A phenylalanine on a beta strand, with mostly charged and polar residues around it, was the distinctive feature of this site on stringent starvation protein B from Deferribacterales. The binder was a nanobody, edited one step at a time, and each variant was compared with the best design so far, called the parent. Nothing was measured experimentally; all structures and binding effects were computational predictions.

Target sequence, possibly a single domain of the protein: MDSIIPFKKELIGSVTANYLKFFMHISPHPGVVIGRRGLVDEEKTRGIVLVFGPQSYRDFRMEDSFISVTMKFSGRWEEVFIPYEAVAAVFNDPVSPEFIVNFRVPEKKTEQPKEENNTHQEGKIIRHDFGKKK

Starting nanobody: QVQLQESGGGLVQPGGSLRLSCAASGSISNYEVVGWYRQAPGKQREPVAISTPNGYPLYAEPVKGRFTISRDNAQNKVYLQMNSLKPEDTAVYYCWLRNPRDEEPSWGQGTQVTVSS

Folding the sequences together gives this model.
């Protein structure tokens, strides 16, 4: 049975093994948990780009259908769960990428609970990691 | 802050079943992520089963197909049905609840599950 999910898992596994820093675009999906922050404003339709750098994540676990990782948001370590179905892109640099892999993700309406996190940041975590080089 | 108390752990033979229950001292709402973590001797605590606010289930690879998470918001309870238990499932199981408005998640005190002949 052909499925993109095993390929995404293998690709992300290889990227984590070979790059100290990489990026993933996460599309909205009912199984996505981004700490207590969640998806805000435009992110509820466009998703969010998460930055995986040496000081921004830990405890990265790849399960059969999702990633479990602890990520730093505004100085706090918080739980993140990402179904592979929600991974829309993986790349190693936002300015001068050696690679960008895009995935077509399902465009179903997301049934999200009502949230009071409607004020917010532009939803980019990238700002904390905009150094061109160290 | 919600207090959590697990029950239903115990000693069971391989291939057996257990049903864990977690009672919350306050209301569980549709905003909260709930789940079960476990910690085996000498290992780090790891997620086992997570239910997102939409009721979408996530299962760790070793338990997928054998464990089922469910929640009963009306009774403020979370359950973990564990079937086809293996010795590798031996651990302390913790109920976990993340309210997005709280800085820290809530943890239960844990219930021991031992799978042994």
């Amino acid at each position: 049975m052909d499925s993109i999910i095993p390929f995404k898992k293998e690709l992300i596994g290889s990227v984590t093994a070979n790059y100290l820093k990489f990026f993933m675009h996460i599309s909205p999906h009912p199984g996505v948990v981004i700490g207590r922050r969640g998806l805000v404003d435009e992110e509820k339709t466009r998703g969010i780009v998460l930055v995986f750098g040496p000081q921004s994540y830990r405890d990265f676990r790849m399960e059969d259908s999702f990633i479990s990782v602890t990520m730093k948001f505004s100085g706090r370590w918080e739980e993140v769960f990402i179904p592979y179905e929600a991974v829309a892109a993986v790349f190693n640099d936002p300015v001068s990428p050696e690679f960008i892999v895009n995935f077509r993700v399902p465009e179903k309406k997301t049934e999200q609970p009502k949230e009071e996190n409607n004020t917010h940041q532009e939803g980019k975590i990238i700002r904390h990691d905009f150094g061109k080089k160290k | 802050q919600v207090q959590l108390q697990e029950s239903g752990g115990g000693l069971v033979q391989p291939g057996g079943s257990l049903r864990l229950s977690c009672a919350a001292s306050g209301s569980i709402s549709n905003y909260e992520v709930v789940g079960w973590y476990r910690q085996a001797p000498g290992k780090q605590r790891e997620p086992v089963a997570i239910s997102t606010p939409n009721g979408y289930p996530l299962y760790a690879e070793p338990v997928k197909g054998r464990f089922t998470i469910s929640r009963d918001n009306a009774q403020n309870k979370v359950y973990l049905q564990m079937n086809s238990l293996k010795p590798e499932d031996t651990a302390v199981y913790y109920c976990w609840l993340r309210n997005p408005r709280d800085e820290e998640p809530s943890w239960g005190q844990g219930t021991q599950v031992t799978v042994s002949s």

Numbering ran sequentially along each chain and followed no antibody scheme. In the starting model, the phenylalanine, target F81, was covered by binder P47 from the framework and I50 and L58 from CDR2. Binder T52, N54 and Y56 lay along the target loop running from H29 to V33. In CDR3, W96 and R98 met target E79, P100 rested on target R36, and E103 paired with target R76. The framework added salt bridges from E46 to target R61 and from E61 to target K9, although E61 also sat near the like charges of target E63 and D64.

Step 1, Y59->K in CDR2, was computed to be unfavorable. The tyrosine had only grazed target E63 and F66, and the lysine made similarly faint contact with target S65 and F66. The new positive charge found no salt bridge among the nearby acids. Such light contacts did not explain the loss, though the ring may have helped support the nanobody's own structure. The parent was retained.

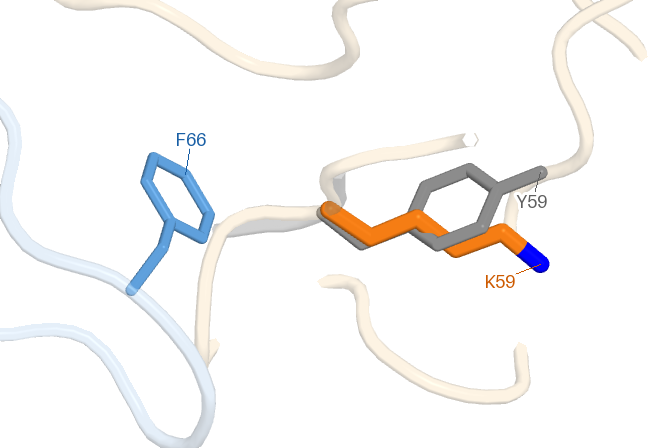
Y59->K is shown beside target F66, with the old side chain in gray, the new one in orange and the target residue in blue. Throughout, dashed lines are the polar contacts of just the one model drawn; only those that persist from model to model count as bonds in the text.

In step 2, the CDR2 variant Y56->L was predicted to bind far more weakly. The parent's tyrosine lay against target H29, P30 and G31, whereas the leucine variant could not be placed reliably on the target. A flat ring can cover proline and the exposed backbone around glycine, and a shorter, branched side chain probably matched that surface poorly. Y56 stayed.

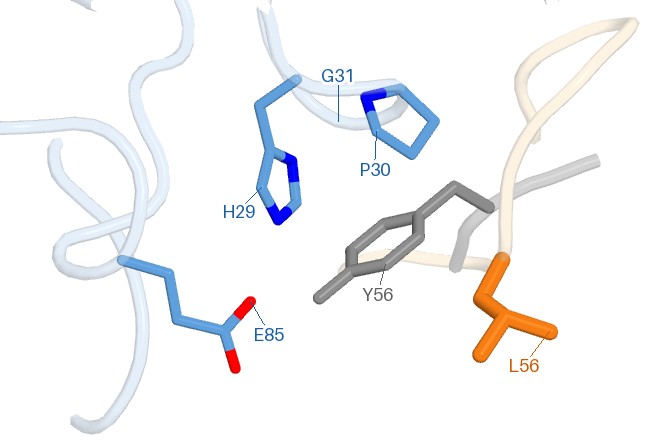
Y56->L is laid onto the parent's pose, with target H29, P30, G31 and E85.

Step 3 made R101->P in CDR3, which was far inferior by the score and was dropped. The arginine had no consistent contact with the target, yet with proline the binding arrangement became uncertain. No lost contact accounted for this. Proline restricts the backbone and removes its amide hydrogen, so it may have distorted the loop that presented neighboring residues to the target.

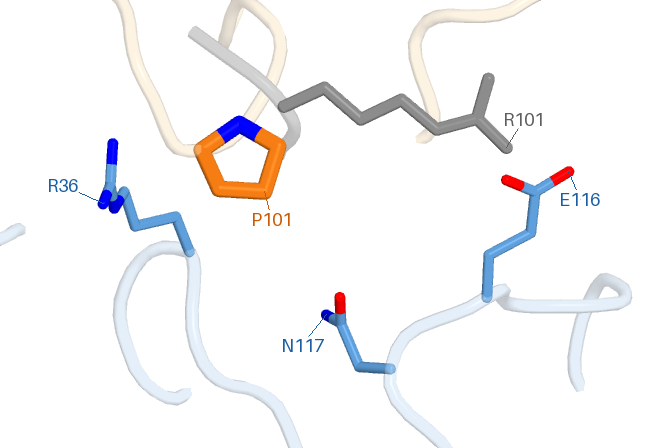
R101->P is overlaid on the parent's pose, with target R36, E116 and N117.

P105->H, further along CDR3, was step 4 and was computed to be strongly unfavorable. The proline had just brushed target E79, and the histidine model was too uncertain for its contacts to be read. The penalty was out of proportion to so marginal a contact, which suggested a role for the proline in shaping the loop. The parent did not change.

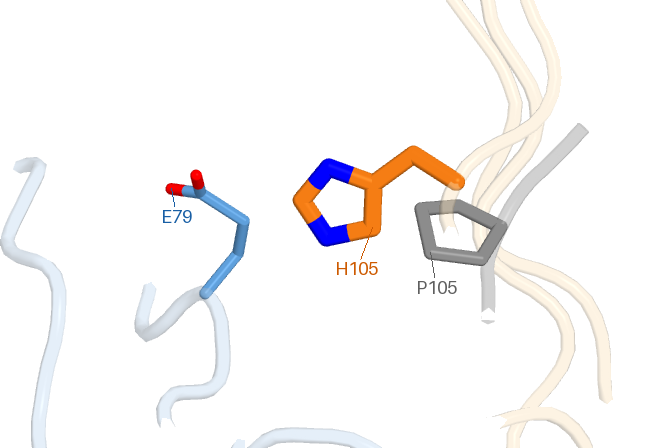
P105->H is drawn next to target E79.

At step 5, E103->R in CDR3 gave a variant predicted to bind much more weakly. The glutamate had leaned against target R76 and formed a salt bridge with it, while arginine yielded no dependable complex. Reversing the charge would put one arginine beside another, so repulsion was a plausible contributor, though this edit alone could not separate charge from shape. It was discarded.

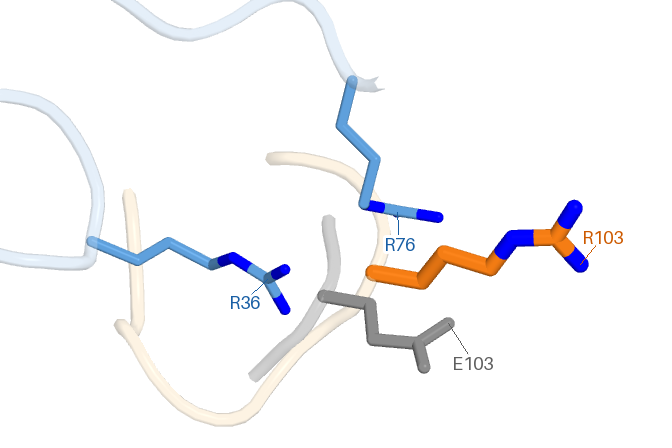
E103->R appears with target R36 and R76.

Step 6, E103->L, was also far inferior by the score. Leucine could not form the parent's salt bridge to target R76, and the variant had no well-defined position on the target. Because leucine is neutral, repulsion could not explain both results at this position. Loss of the charge pair and a poor steric fit both remained possible, and the glutamate was kept.

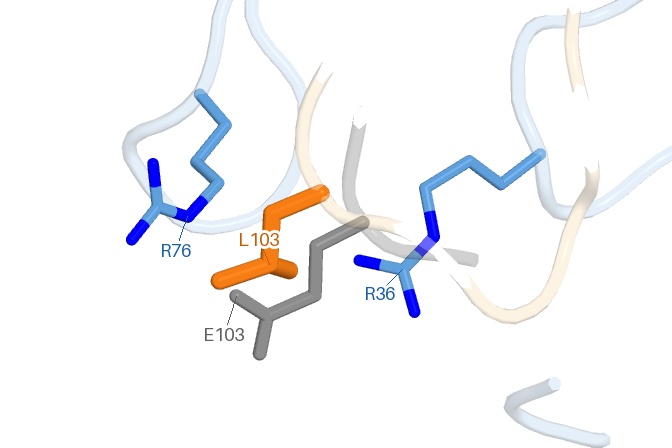
E103->L is shown near target R36 and R76.

Step 7 introduced D102->F in CDR3 and left predicted binding about unchanged. Aspartate and phenylalanine each made only glancing contact with target R36. An acid can pair with arginine and an aromatic ring can stack on it, but neither did so here, probably because this side chain lay at the margin of the interface. The edit was not adopted.

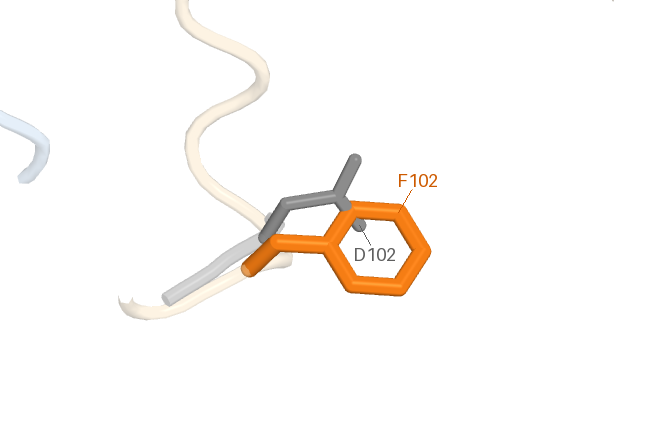
D102->F is shown with no target residue close enough to be drawn.

For step 8, the CDR2 edit L58->F was computed to be highly unfavorable. Leucine had nestled against target F66 and F81, and the phenylalanine variant lacked a credible binding geometry. Although a ring would seem chemically suited to that aromatic patch, its greater bulk and flat shape may not have fitted the space that leucine occupied. L58 remained.

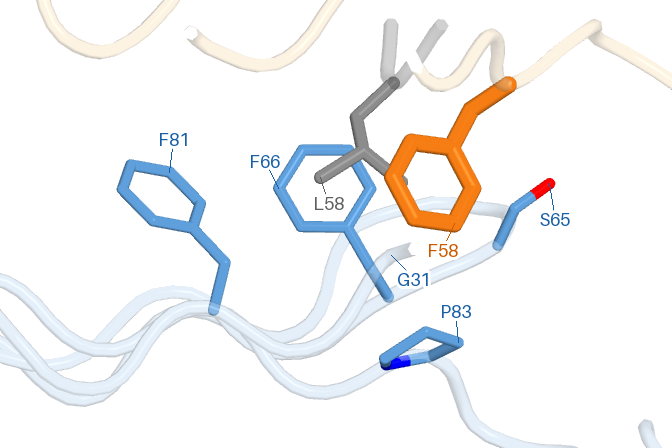
L58->F is drawn among target G31, S65, F66, F81 and P83.

D102->L, in step 9, was about level with the parent by the score. Like the aspartate, leucine only skimmed target R36. Elsewhere, binder W96 gained contact with target F81, without a clear net benefit. With acidic, aromatic and aliphatic residues faring alike, the side chain at position 102 appeared to matter little, and the parent stood.

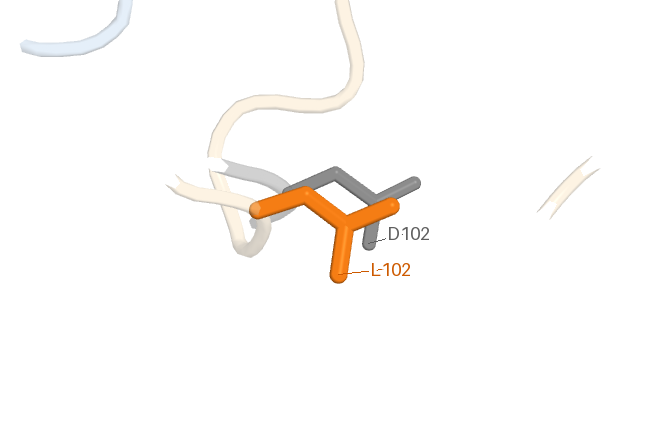
D102->L appears without target residues, none being near enough to draw.

In step 10, the nanobody carrying I50->L in CDR2 was predicted to bind far more weakly and was set aside. Isoleucine had pressed against target F81, but the leucine variant could not be positioned with confidence. The two residues have the same size and similar hydrophobicity, differing in where they branch. The fit against F81, or within the nanobody itself, therefore seemed to depend on exact shape.

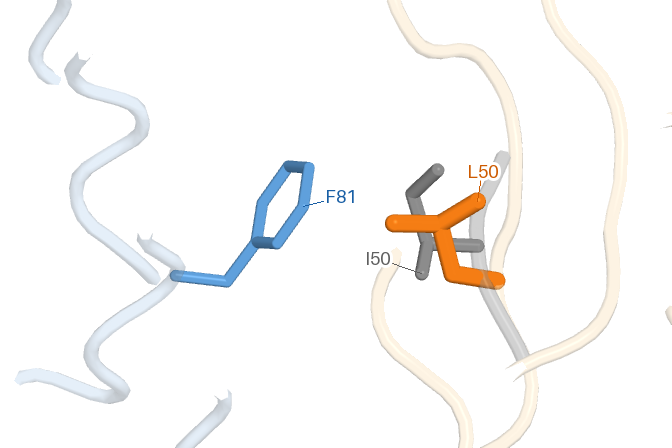
I50->L is shown with target F81.

Step 11, L58->I, proved far inferior by the score. In place of leucine's contacts with target F66 and F81, there was no trustworthy interface to inspect. Excess volume could not be the cause, since isoleucine merely moves the branch closer to the backbone. Together with the phenylalanine result, this suggested that the patch favored leucine's particular outline, and leucine was kept.

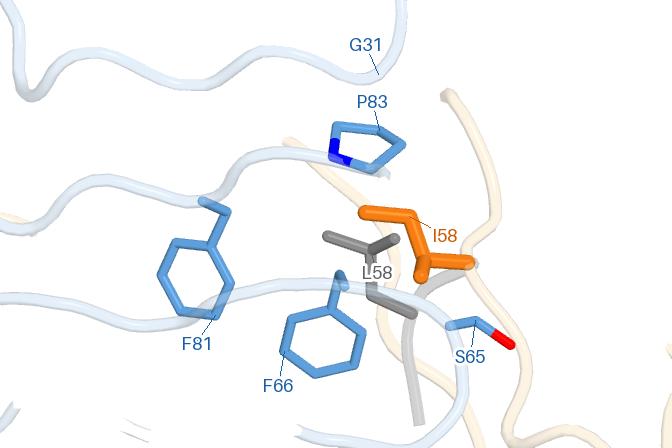
L58->I appears amid target G31, S65, F66, F81 and P83.

At step 12, E103->I was computed to be roughly neutral and did not replace the parent. Isoleucine still lay against target R76, although the salt bridge was gone. That bridge was thus dispensable in at least one setting, and its loss alone could not explain the leucine result. Isoleucine's branching may have provided compensating packing or a suitable loop conformation that leucine did not.

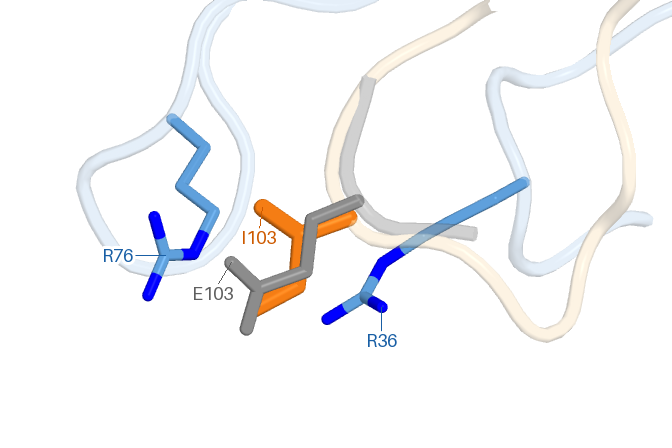
E103->I is drawn alongside target R36 and R76.

Step 13 tried E103->Y, and the variant was predicted to bind more weakly. Tyrosine gave up the salt bridge, lay against both target R36 and R76, and hydrogen-bonded to R76 through its own backbone. Binder K64 also gained a salt bridge with target D64, and binder E61 was no longer close to the like charge of target E63. These apparently helpful changes did not explain the outcome, a reminder that a richer set of contacts need not make a better design. E103 stayed.

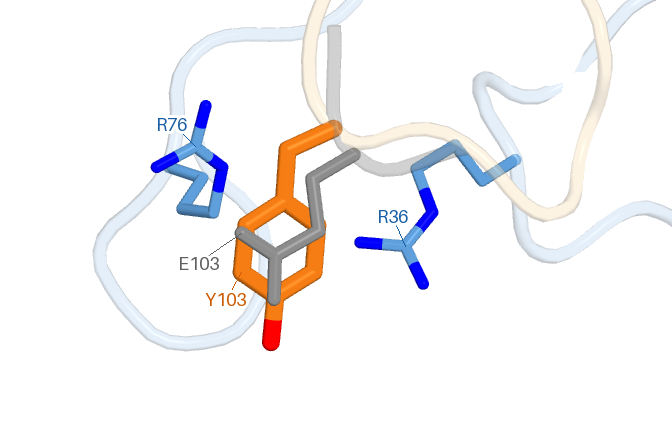
E103->Y is shown together with target R36 and R76.

In step 14, P100->R in CDR3 was computed to be favorable. Proline had simply rested on target R36, whereas arginine made a hydrogen bond from its own backbone to R36 and another to the backbone of target R37. Binder W96 also came into contact with target F81, although that had brought no clear gain in step 9. The likelier benefit was hydrogen bonding, made possible by a freer backbone and a long polar side chain, despite the target loop's positive charge. This variant became the parent.

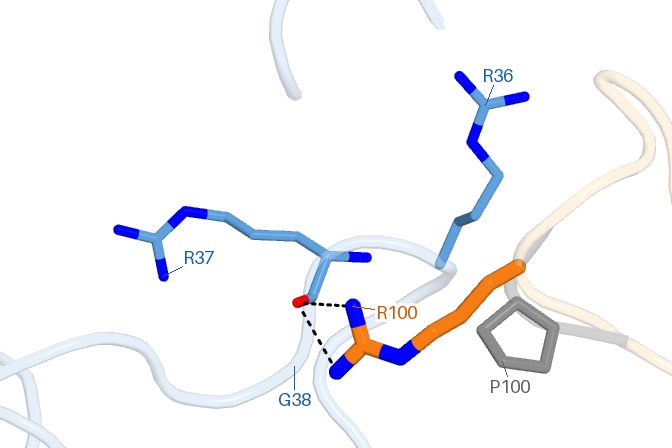
P100->R is drawn with target R36, R37 and G38.

Step 15 added N99->W in CDR3, and the result was far inferior to the new parent by the score. The asparagine had made only slight contact with target R36, and tryptophan left the placement of the nanobody in doubt. The contacts offered little explanation, but the large ring may have crowded the loop between binder R98 and R100. The edit was rejected.

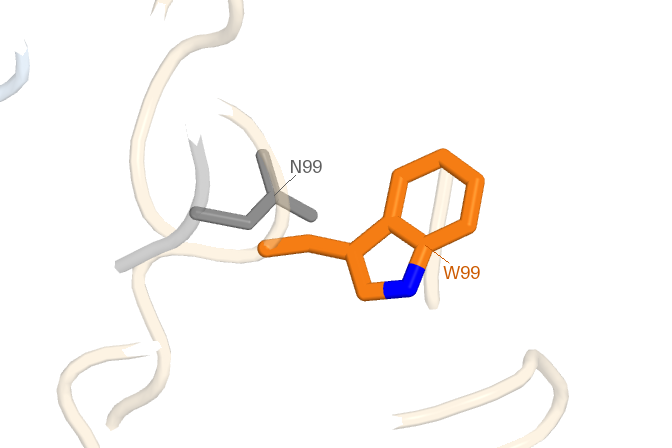
N99->W is shown with no target residue within drawing distance.

With P57->L in CDR2, step 16 produced a variant predicted to bind more tightly. Neither proline nor leucine held a steady contact with the target, but the adjacent binder Y56 gained a hydrogen bond to target E85. The effect was presumably indirect, with release of the proline's backbone constraint letting the tyrosine settle within reach of the acid. The parent now carried P57->L/P100->R.

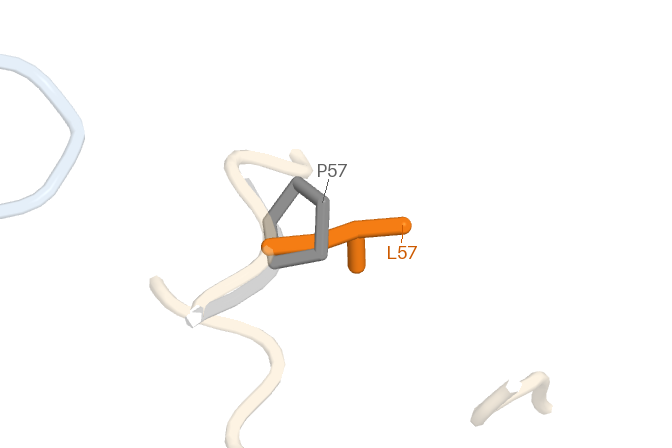
P57->L appears with no target residue near enough to include.

Step 17, P105->L in CDR3, was computed to be strongly unfavorable and was not kept. The proline's light touch on target E79 gave way to an unreliable model of the complex. Polar histidine and hydrophobic leucine had now both fared badly here, consistent with a need for proline's backbone geometry, though the contacts could not establish that.

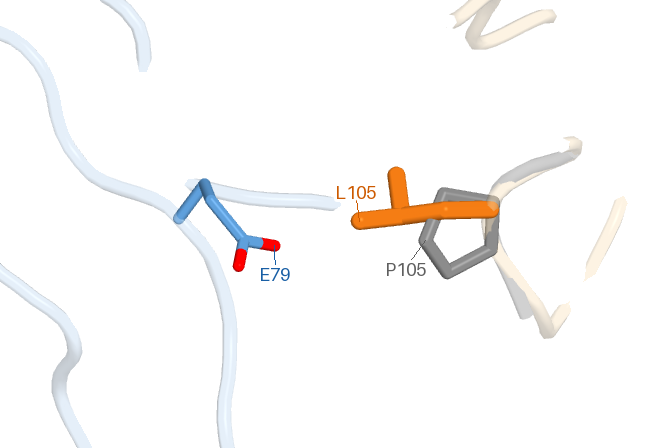
P105->L is laid onto the parent's pose beside target E79.

The best design overall was P57->L/P100->R, which was far superior to the starting nanobody by the score and had a confidently predicted interface.

Final nanobody: QVQLQESGGGLVQPGGSLRLSCAASGSISNYEVVGWYRQAPGKQREPVAISTPNGYLLYAEPVKGRFTISRDNAQNKVYLQMNSLKPEDTAVYYCWLRNRRDEEPSWGQGTQVTVSS

In its model, binder R100 and R101 both hydrogen-bonded to target R36 through their backbones, while the bond to target R37 seen in step 14 was no longer evident. Binder R98 lay against target R36 and paired with target E78 instead of E79. Binder K64 formed a salt bridge with target D64, and the one between binder E61 and target K9 was absent. No step isolated the value of these shifts.

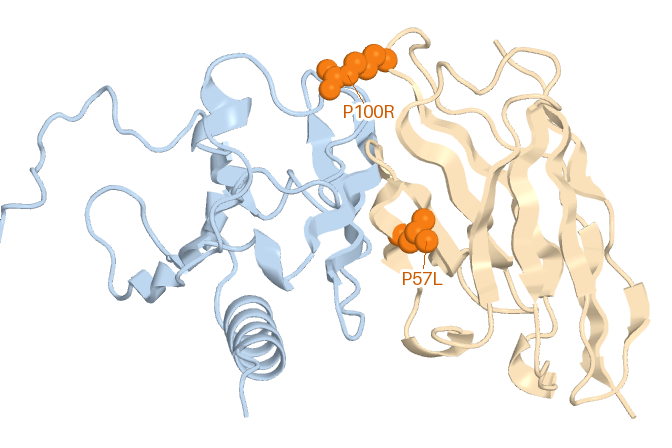
The whole final complex is shown with the target in pale blue, the binder in pale orange and the side chains of P57->L/P100->R as orange spheres.

Taken together, the predictions favored a binder that covered target F81 and F66 with precisely shaped aliphatic side chains, isoleucine at 50 and leucine at 58, with P47 and W96 also touching F81. They favored tyrosine at binder 56, lying on the target's H29 to G31 loop and reaching target E85, helped by leucine in place of proline at 57. In CDR3 they favored arginine at 100, with backbone hydrogen bonding to target R36, and either glutamate or isoleucine at 103 against target R76. Salt bridges from binder E46, K64 and R98 also featured in the modelled interface but were never tested by edits.

Binder position 102 tolerated both replacements tried, without gain. The predictions disfavored the seemingly conservative hydrophobic swaps at 50 and 58, leucine at 56, lysine at 59, and arginine, leucine or tyrosine at 103. They also disfavored tryptophan at 99, proline at 101 and either replacement of P105, all at positions that had little contact with the target when edited but may have held CDR3 in shape.